# Designing a nanobody against a cohesin domain

A surface that mixes greasy and polar groups poses a chemical problem: a binder must cover the former without taking water from the latter and leaving them unpartnered. The site studied here, on a cohesin domain-containing protein from an unclassified Acidobacteriota bacterium, set the nonpolar P11, L83, A86 and L88 alongside the polar Q40, E41, T43 and R46.

Target sequence: MRVGSGPYTVPISVAGASRLSTITISVTYNPALVRVRSVQEGTFMRQGGIAPAFNSQVDEKSGRIDIVITRPGDQTGASTAGLLAAILLEPLAAGTGSLAVTGSATVPGGASAPLQFLPAGITVR

Starting nanobody: QVQLVESGGGLAKPGGSLRLSCVATGTIYGVLARGWYRQAPGKDRELVAEIVAGGYTFYADSVKGRFTISRDDAKNAVYLQMSDLKSEDTAVYYCNILQLRGPDPTSGPDLYWGQGTRVTVSS

In silico complex, binder last:
């Protein structure tokens, strides 16, 4: 991505999912390198026509995004793979960095489920 | 408003190939994902393939290795190349697009669907 251009879309995607009902995500980034313009809901938690509760908070000072996505009342959960969220970034300064993505998930009923994210790197020129 | 027009469906023999196309027309804002779903009679609509912003792709296990999703951003098109077709691939195929509601990058996304194109695989 280039300074003065954008915003650029960085996908947060999940793979190998089985019956996820609630997902909590923390994303860390370098706030001197990029600014978060928005955090958008993806397709994954909409499976089966569910309207999920999608909440995000951005702490621009520390470079942290927290996302909580819940499928209210759903006993099926979301499975397989897909776009979980999209982060729209505006580049501020040249450099190299990454988005560090961690998180947790539960199945219907509240038991923990494994969660695997695809890696995301960014380079600003 | 966005409209999606699928094409390329039809009749194929087992082992054959088809290529589905989906062109988006109207006002296109930031595109987050494009996908193909299918619905066989009496079954729920299921994901076939999805391509997300940045170009990463996902496939249902039942089509992996046989189907390929691709896109042409200049034409606002998404494609599904279907090879080694089987009778269980018979369904109506729908494309979708997840995009921003407007030019402001803070506008929330909306999901749009095409009308569907029928694929029949029979001996």
């Amino acid at each position: 991505m280039r300074v003065g251009s954008g915003p650029y879309t960085v996908p947060i995607s999940v793979a190998g999912a089985s019956r996820l009902s609630t997902i909590t995500i923390s994303v860390t980034y370098n706030p001197a390198l990029v600014r978060v313009r928005s955090v958008q809901e993806g397709t994954f938690m909409r499976q089966g026509g569910i309207a999920p509760a999608f909440n995000s908070q951005v702490d621009e000072k520390s470079g942290r995004i927290d996302i909580v996505i819940t499928r209210p009342g759903d006993q099926t959960g979301a499975s397989t793979a897909g776009l979980l969220a999209a982060i729209l970034l505006e580049p501020l300064a040249a450099g190299t960095g990454s988005l560090a993505v961690t998180g947790s998930a539960t199945v219907p009923g509240g038991a923990s489920a494994p969660l695997q994210f695809l890696p995301a790197g960014i380079t600003v020129r | 408003q966005v409209q999606l027009v699928e094409s390329g469906g039809g009749l194929a023999k087992p082992g054959g190939s088809l290529r589905l196309s989906c062109v988006a027309t109207g006002t296109i804002y930031g595109v987050l994902a494009r996908g193909w779903y299918r619905q066989a009679p009496g079954k729920d609509r299921e994901l076939v393939a999805e391509i997300v912003a940045g170009g990463y792709t996902f496939y249902a296990d039942s089509v992996k290795g046989r189907f390929t999703i691709s896109r042409d951003d200049a034409k606002n098109a998404v494609y599904l190349q279907m090879s080694d077709l089987k009778s269980e691939d018979t369904a109506v195929y729908y494309c979708n697009i997840l995009q921003l509601r407007g030019p402001d990058p803070t506008s929330g996304p909306d999901l749009y669907w095409g009308q569907g194109t029928r694929v029949t695989v029979s001996s």

Residues were numbered sequentially along each chain, without an antibody numbering scheme. All structures and changes in binding were computed, and none was checked by experiment. Each variant was made from the best design so far, called the reference, and all mutations were in the binder.

Variant 1. F58I+L98Q altered CDR2, where F58 lay against target S13, A81, G82 and L118, and CDR3, where L98 covered target G42 and T43. After these mutations, the binder was predicted to hold the target much more loosely than the starting design did. No reliable pose emerged. Glutamine put a polar amide at a packing position and isoleucine removed a broad ring, so either could have been responsible.

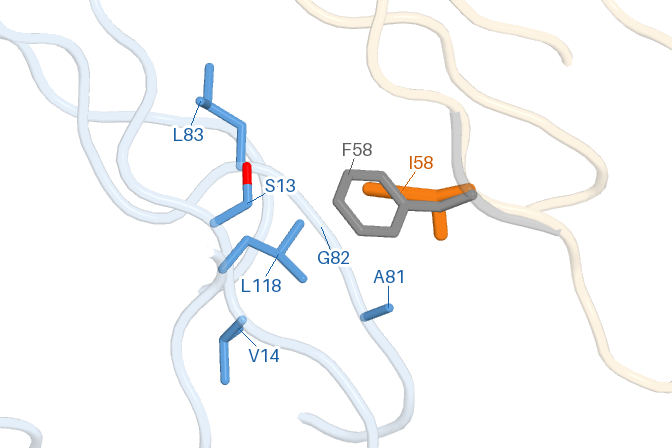
F58I near target S13, A81, G82 and L118, overlaid on the reference pose, with the old side chain gray, the new one orange and target residues blue. Throughout, dashed lines are the polar contacts of just the one model drawn; the description keeps to bonds found in a majority of the models.

Variant 2. A33V+G108L enlarged two small residues: A33 in CDR1 grazed target T43 and L83, and G108 in CDR3 grazed target Q40. The modeling suggested that the pair greatly loosened binding, and the binder could not be placed with confidence. Crowding was one possible cause, since a light contact need not mean that there is room to spare.

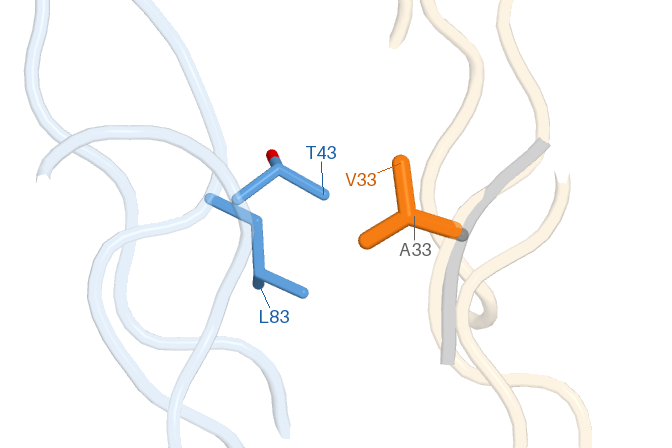
A33V near target T43 and L83, overlaid on the reference pose.

Variant 3. Consider L32D+L111I. In CDR1, L32 rested on target Q40 and A86, while L111 in CDR3 only brushed target T43 and R46. Predicted affinity fell far below that of the reference, and the pose was uncertain. Burying an aspartate where leucine had packed would carry a desolvation cost, although L111I may also have contributed.

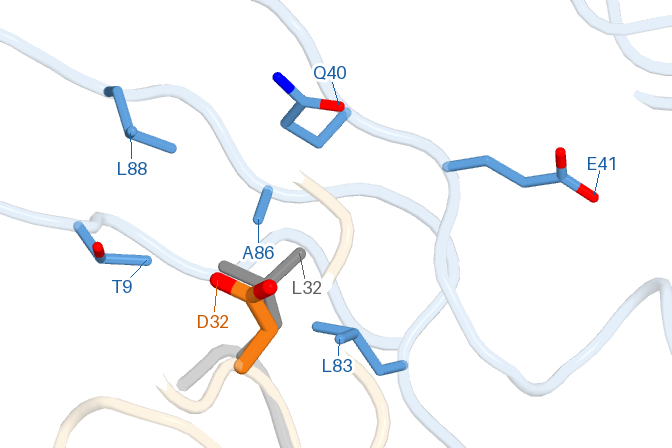
L32D near target Q40, A86 and L88, overlaid on the reference pose.

Variant 4. V52I+L100H changed a CDR2 valine lying on target P11 and L83 and a CDR3 leucine lying on target Q40. This binder was predicted to grip much more weakly than the reference. I52 kept the valine's partners, but H100 only skimmed target Q40 and L88. Binder P105 traded packing on target R37 for L88, and backbone hydrogen bonds from binder P105 to target S38 and binder S107 to target Q40 disappeared. Histidine may have unseated this stretch of CDR3.

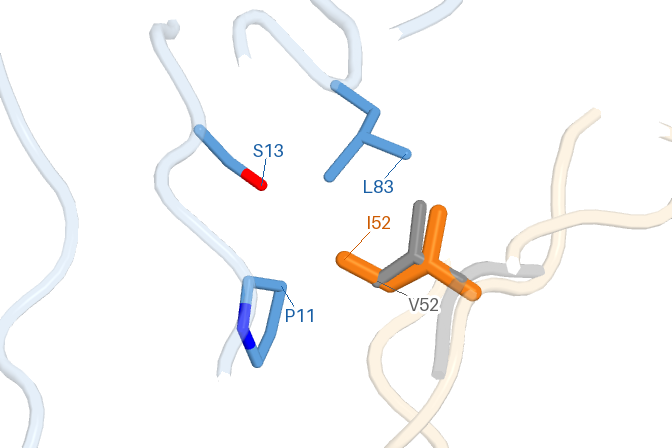
V52I beside target P11, S13 and L83.

Variant 5. G30N+F58L replaced a CDR1 glycine with no steady target contact and the phenylalanine spanning target S13, A81, G82 and L118. The modeled complex suggested tighter binding, and this variant became the reference. N30 lightly touched target P7, T9 and L88, and L58 packed on target G82. Binder framework residue L47 gained packing on target A81, while binder P109 lost it on target E41. The smaller leucine may have let the framework settle closer, but its effect could not be separated from that of N30.

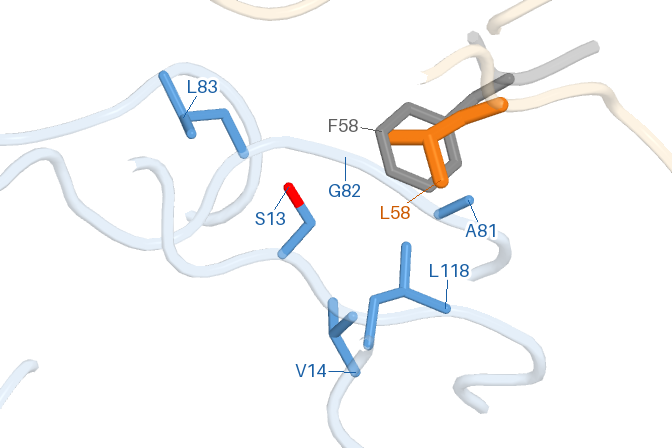
F58L beside target S13, A81, G82 and L118.

Variant 6. Consider Y56L+L98K. Y56 in CDR2 had no persistent contact in the new reference, whereas L98 still covered target G42 and T43. Computed affinity was sharply lowered, and no dependable pose was found. Lysine's charge would be costly to bury on this patch, making L98K the likelier cause.

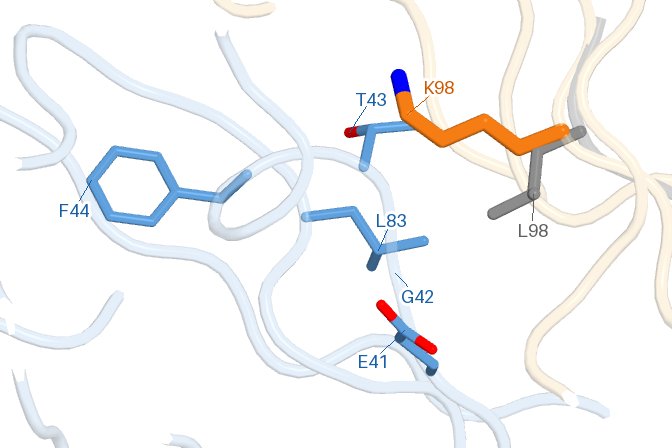
L98K near target E41, G42 and T43, overlaid on the reference pose.

Variant 7. T106S+G108S placed two serines in CDR3, where T106 had brushed target R37, S38 and Q40, and G108 had brushed Q40. The resulting binder was expected to hold on far more loosely than the reference. Both serines still touched Q40 lightly, and S106 remained near S38, though not R37. Such small contact changes did not explain the loss.

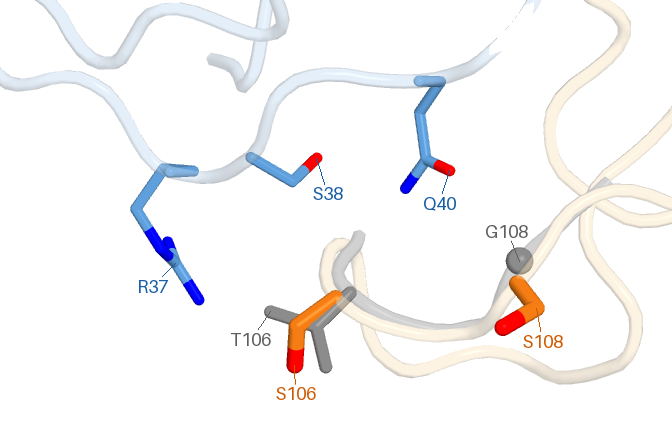
T106S+G108S beside target R37, S38 and Q40.

Variant 8. E50L+A53S changed two CDR2 residues. E50 packed on target T43 and hydrogen-bonded to both T43 and the backbone of target L83, while A53 rested on target T9. The calculations pointed to much looser binding, with no trustworthy pose. Leucine cannot accept hydrogen bonds, so it probably left the glutamate's partners unsatisfied. The share due to A53S was unknown.

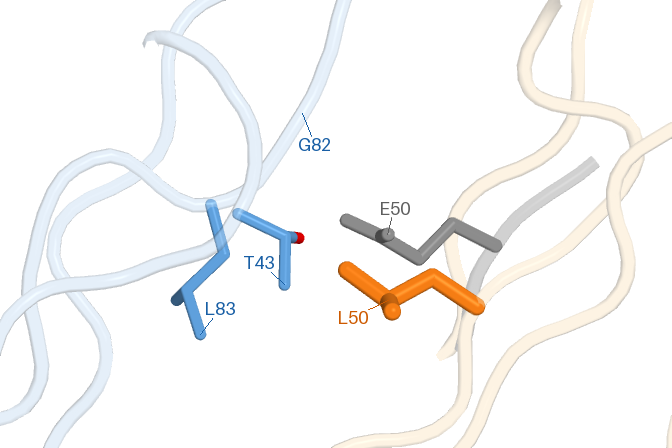
E50L near target T43, G82 and L83.

Variant 9. Consider Y59N+L98M, which replaced a CDR2 tyrosine at the edge of target T80 and the leucine on target G42 and T43. Predicted affinity was lowered relative to the reference. Both new residues kept their predecessors' contacts. Binder N30 gained packing on target L88 and hydrogen bonds to target T9 and the P7 backbone, but binder L47 left target A81. The contacts gave no clear explanation, though methionine's greater flexibility may have carried a cost.

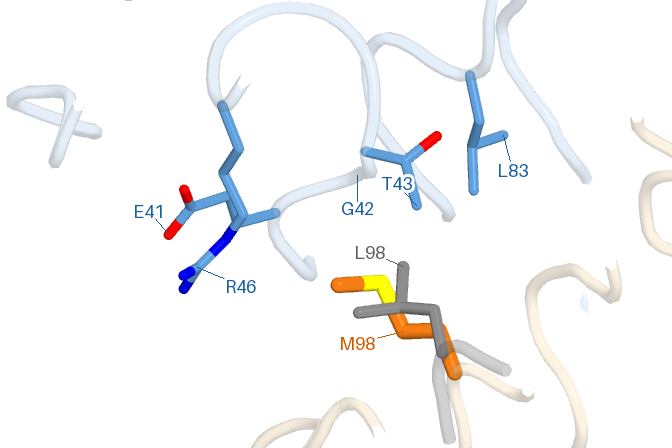
L98M beside target G42, T43 and L83.

Variant 10. G108P+P109N altered adjacent CDR3 residues, a glycine that grazed target Q40 and a proline that packed on it. With these mutations, the binder was predicted to hold the target more tightly, and the variant became the reference. N109 hydrogen-bonded to target Q40, R46 and the E41 backbone, although binder P105 lost its backbone bond to Q40. An asparagine amide both donates and accepts hydrogen bonds, which plausibly suited this polar cluster. P108 still only grazed Q40 but may have stiffened the loop. Neither mutation was tested alone.

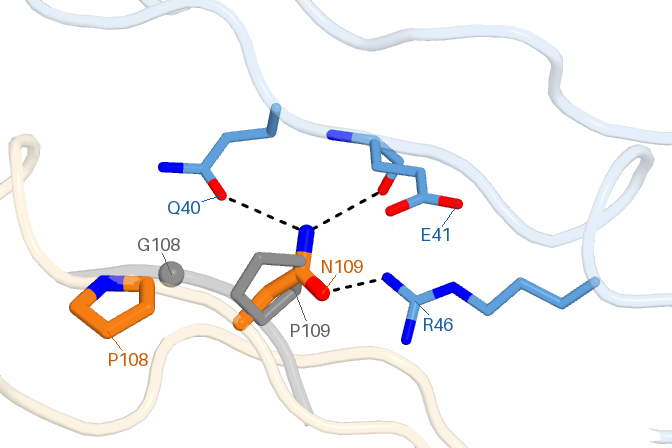
G108P+P109N beside target Q40, E41 and R46.

Variant 11. D104Q+S107L changed CDR3 where D104 lightly touched target R37 and the backbone of S107 hydrogen-bonded to target Q40. The model suggested essentially unchanged binding, and the reference was retained. Q104 made no lasting contact, while L107 preserved the bond. A bond made through the backbone can survive a change of side chain, which probably accounted for the tolerance at 107.

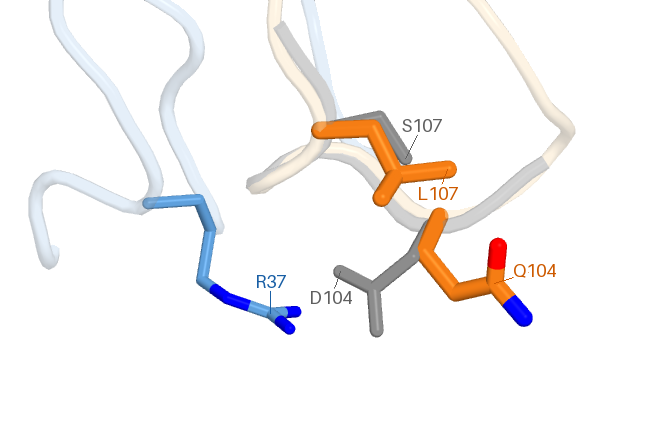
D104Q+S107L, shown with target R37.

Variant 12. Consider L98Y+L100S, replacing the leucines on target G42 and T43 and on target Q40, respectively. Computed affinity dropped steeply. Y98 packed on target E41, G42 and T43 and hydrogen-bonded to the E41 backbone, but S100 lost touch with the target. Binder P105 regained its bond to target Q40, L32 shifted from target Q40 to L83, Y56 replaced V52 on target P11, and E50 lost its packing on target T43. The large ring and the lost cover over Q40 may both have disturbed the fit.

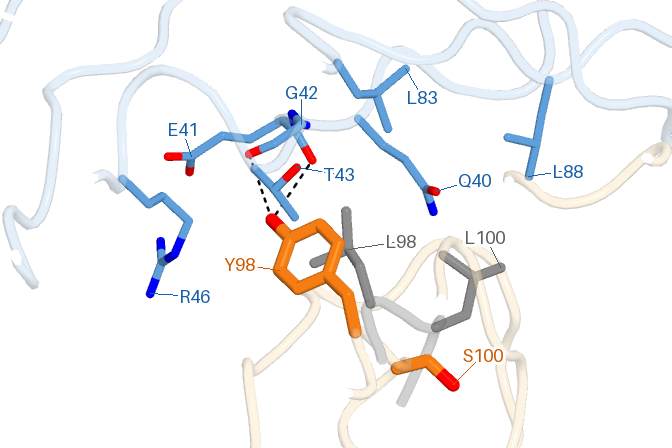
L98Y+L100S beside target Q40, E41, G42 and T43.

Variant 13. L100G+D104L removed the side chain resting on target Q40 and replaced the aspartate bordering target R37. The binder was predicted to hold far less tightly than the reference, and its placement was unresolved. Because position 104 had accepted glutamine in variant 11, suspicion fell mainly on G100, which offered no side-chain packing and a more flexible backbone.

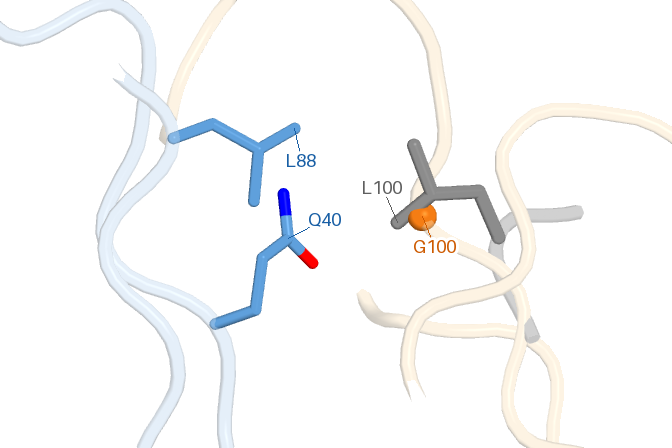
L100G near target Q40 and L88.

Variant 14. L98F+N109R changed the leucine on target G42 and T43 and the asparagine bonded to target Q40, E41 and R46. The modeling indicated greatly weakened binding and gave no convincing pose. Arginine would bring a long, positive side chain up to the positive R46, and phenylalanine may have been too bulky for position 98.

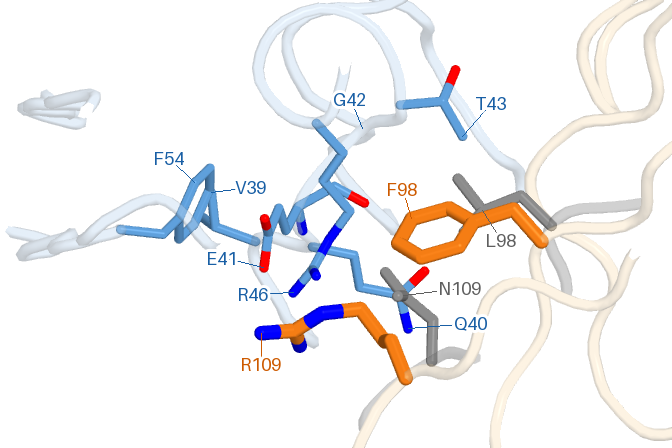
L98F+N109R near target Q40, E41, T43 and R46.

Variant 15. Consider V52A+L100Y. V52 lay on target P11 and L83, and L100 on target Q40. Expected affinity was greatly reduced, with no well-defined complex. Alanine probably left the nonpolar patch poorly covered, while tyrosine, like histidine earlier, may have fitted badly in the leucine's place.

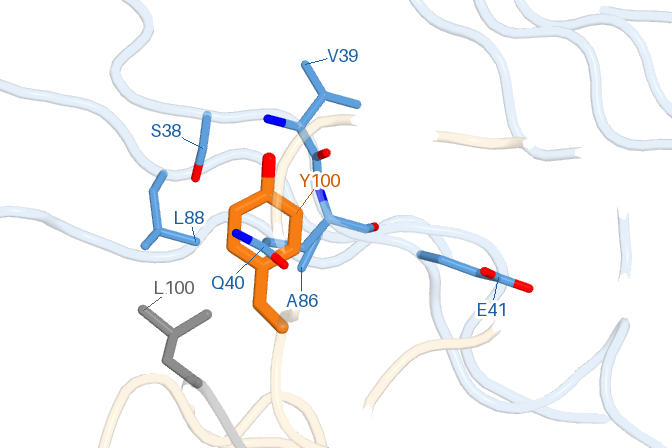
L100Y near target Q40, A86 and L88, overlaid on the reference pose.

Variant 16. P105V+L111F altered CDR3 where P105 packed on target P7 and R37 and made a backbone bond to target S38, and where L111 skimmed target T43 and R46. This binder was predicted to hold more loosely than the reference. Yet V105 kept those contacts and added packing on target L88 and a backbone bond to target Q40, while F111 packed on T43 and R46. Binder L47 lost target A81. That loss, or the removal of proline's rigidity, may have outweighed the gains.

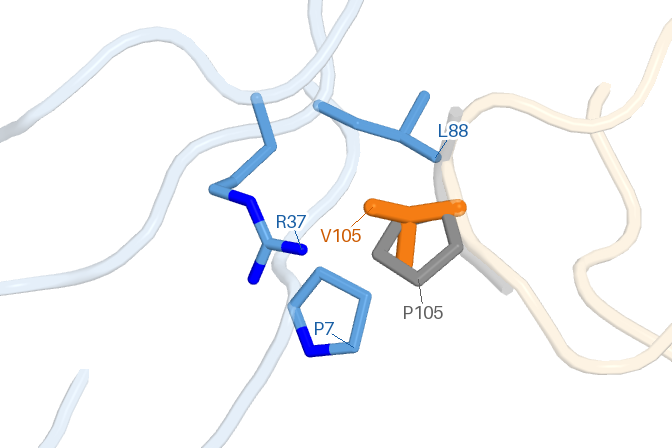
P105V beside target P7, R37 and L88.

Variant 17. N30T+L98Y replaced the asparagine brushing target P7 and L88 and the leucine on target G42 and T43. The modeled complex suggested much looser binding. T30 grazed target T9 and L88. Y98 packed on target E41, G42, T43, R46 and L83 and hydrogen-bonded to R46 and the E41 backbone, and binder P105 regained its bond to target Q40. However, binder L32, L47 and E50 lost their packing on target A86, A81 and T43, respectively. As in variant 12, tyrosine seemed to gain contacts at the expense of other residues.

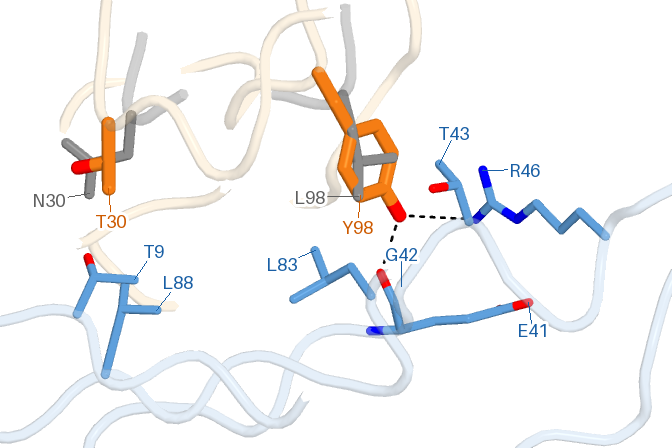
N30T+L98Y with target T9, E41, T43, R46 and L88.

Variant 18. Consider N109Y+L111I, which changed the asparagine bonded to target Q40, E41 and R46 and the leucine just touching target T43 and R46. Predicted affinity was far lower than that of the reference, and no credible pose was obtained. Tyrosine was unlikely to reproduce the compact amide's bonds, but L111I, also present in variant 3, could not be ruled out.

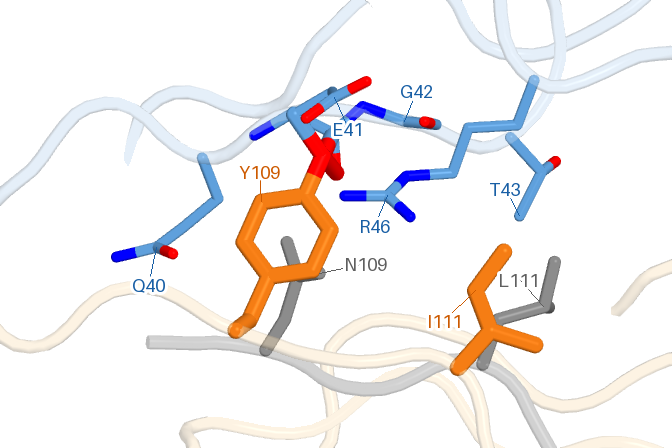
N109Y+L111I near target Q40, E41, T43 and R46.

The best design overall was variant 10, carrying G30N+F58L+G108P+P109N. It was predicted to bind far more tightly than the starting nanobody, and its interface was modeled with confidence.

Final sequence: QVQLVESGGGLAKPGGSLRLSCVATGTIYNVLARGWYRQAPGKDRELVAEIVAGGYTLYADSVKGRFTISRDDAKNAVYLQMSDLKSEDTAVYYCNILQLRGPDPTSPNDLYWGQGTRVTVSS

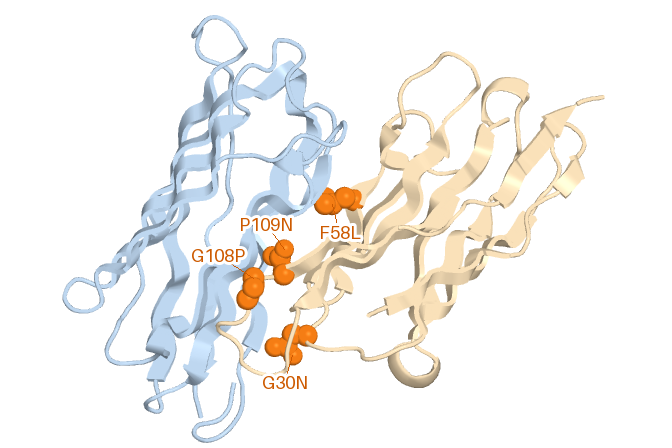
The final complex, with the target pale blue, the binder pale orange and the side chains that differ from the start as orange spheres.

Because mutations came in pairs, the preferences at single positions remained inferences. For the target's polar groups, the predictions favored well-placed hydrogen-bonding partners: glutamate at binder position 50 for target T43 and the L83 backbone, and asparagine at 109, preceded by proline, for target Q40, E41 and R46. The binder's backbone at P105 and position 107 added bonds to target S38 and Q40.

For packing, the predictions favored modest aliphatic side chains: binder L32 and L100 over target Q40, L98 on target G42 and T43, V52 on target P11 and L83, A53 on target T9, and L47 and L58 (introduced with N30) on target A81 and G82. They argued against charge at 32 or 98, rings at 98 or 100, very small residues at 52 or 100, and long or bulky residues at 109. Extra contacts were a poor guide to predicted affinity when they came at the cost of existing packing.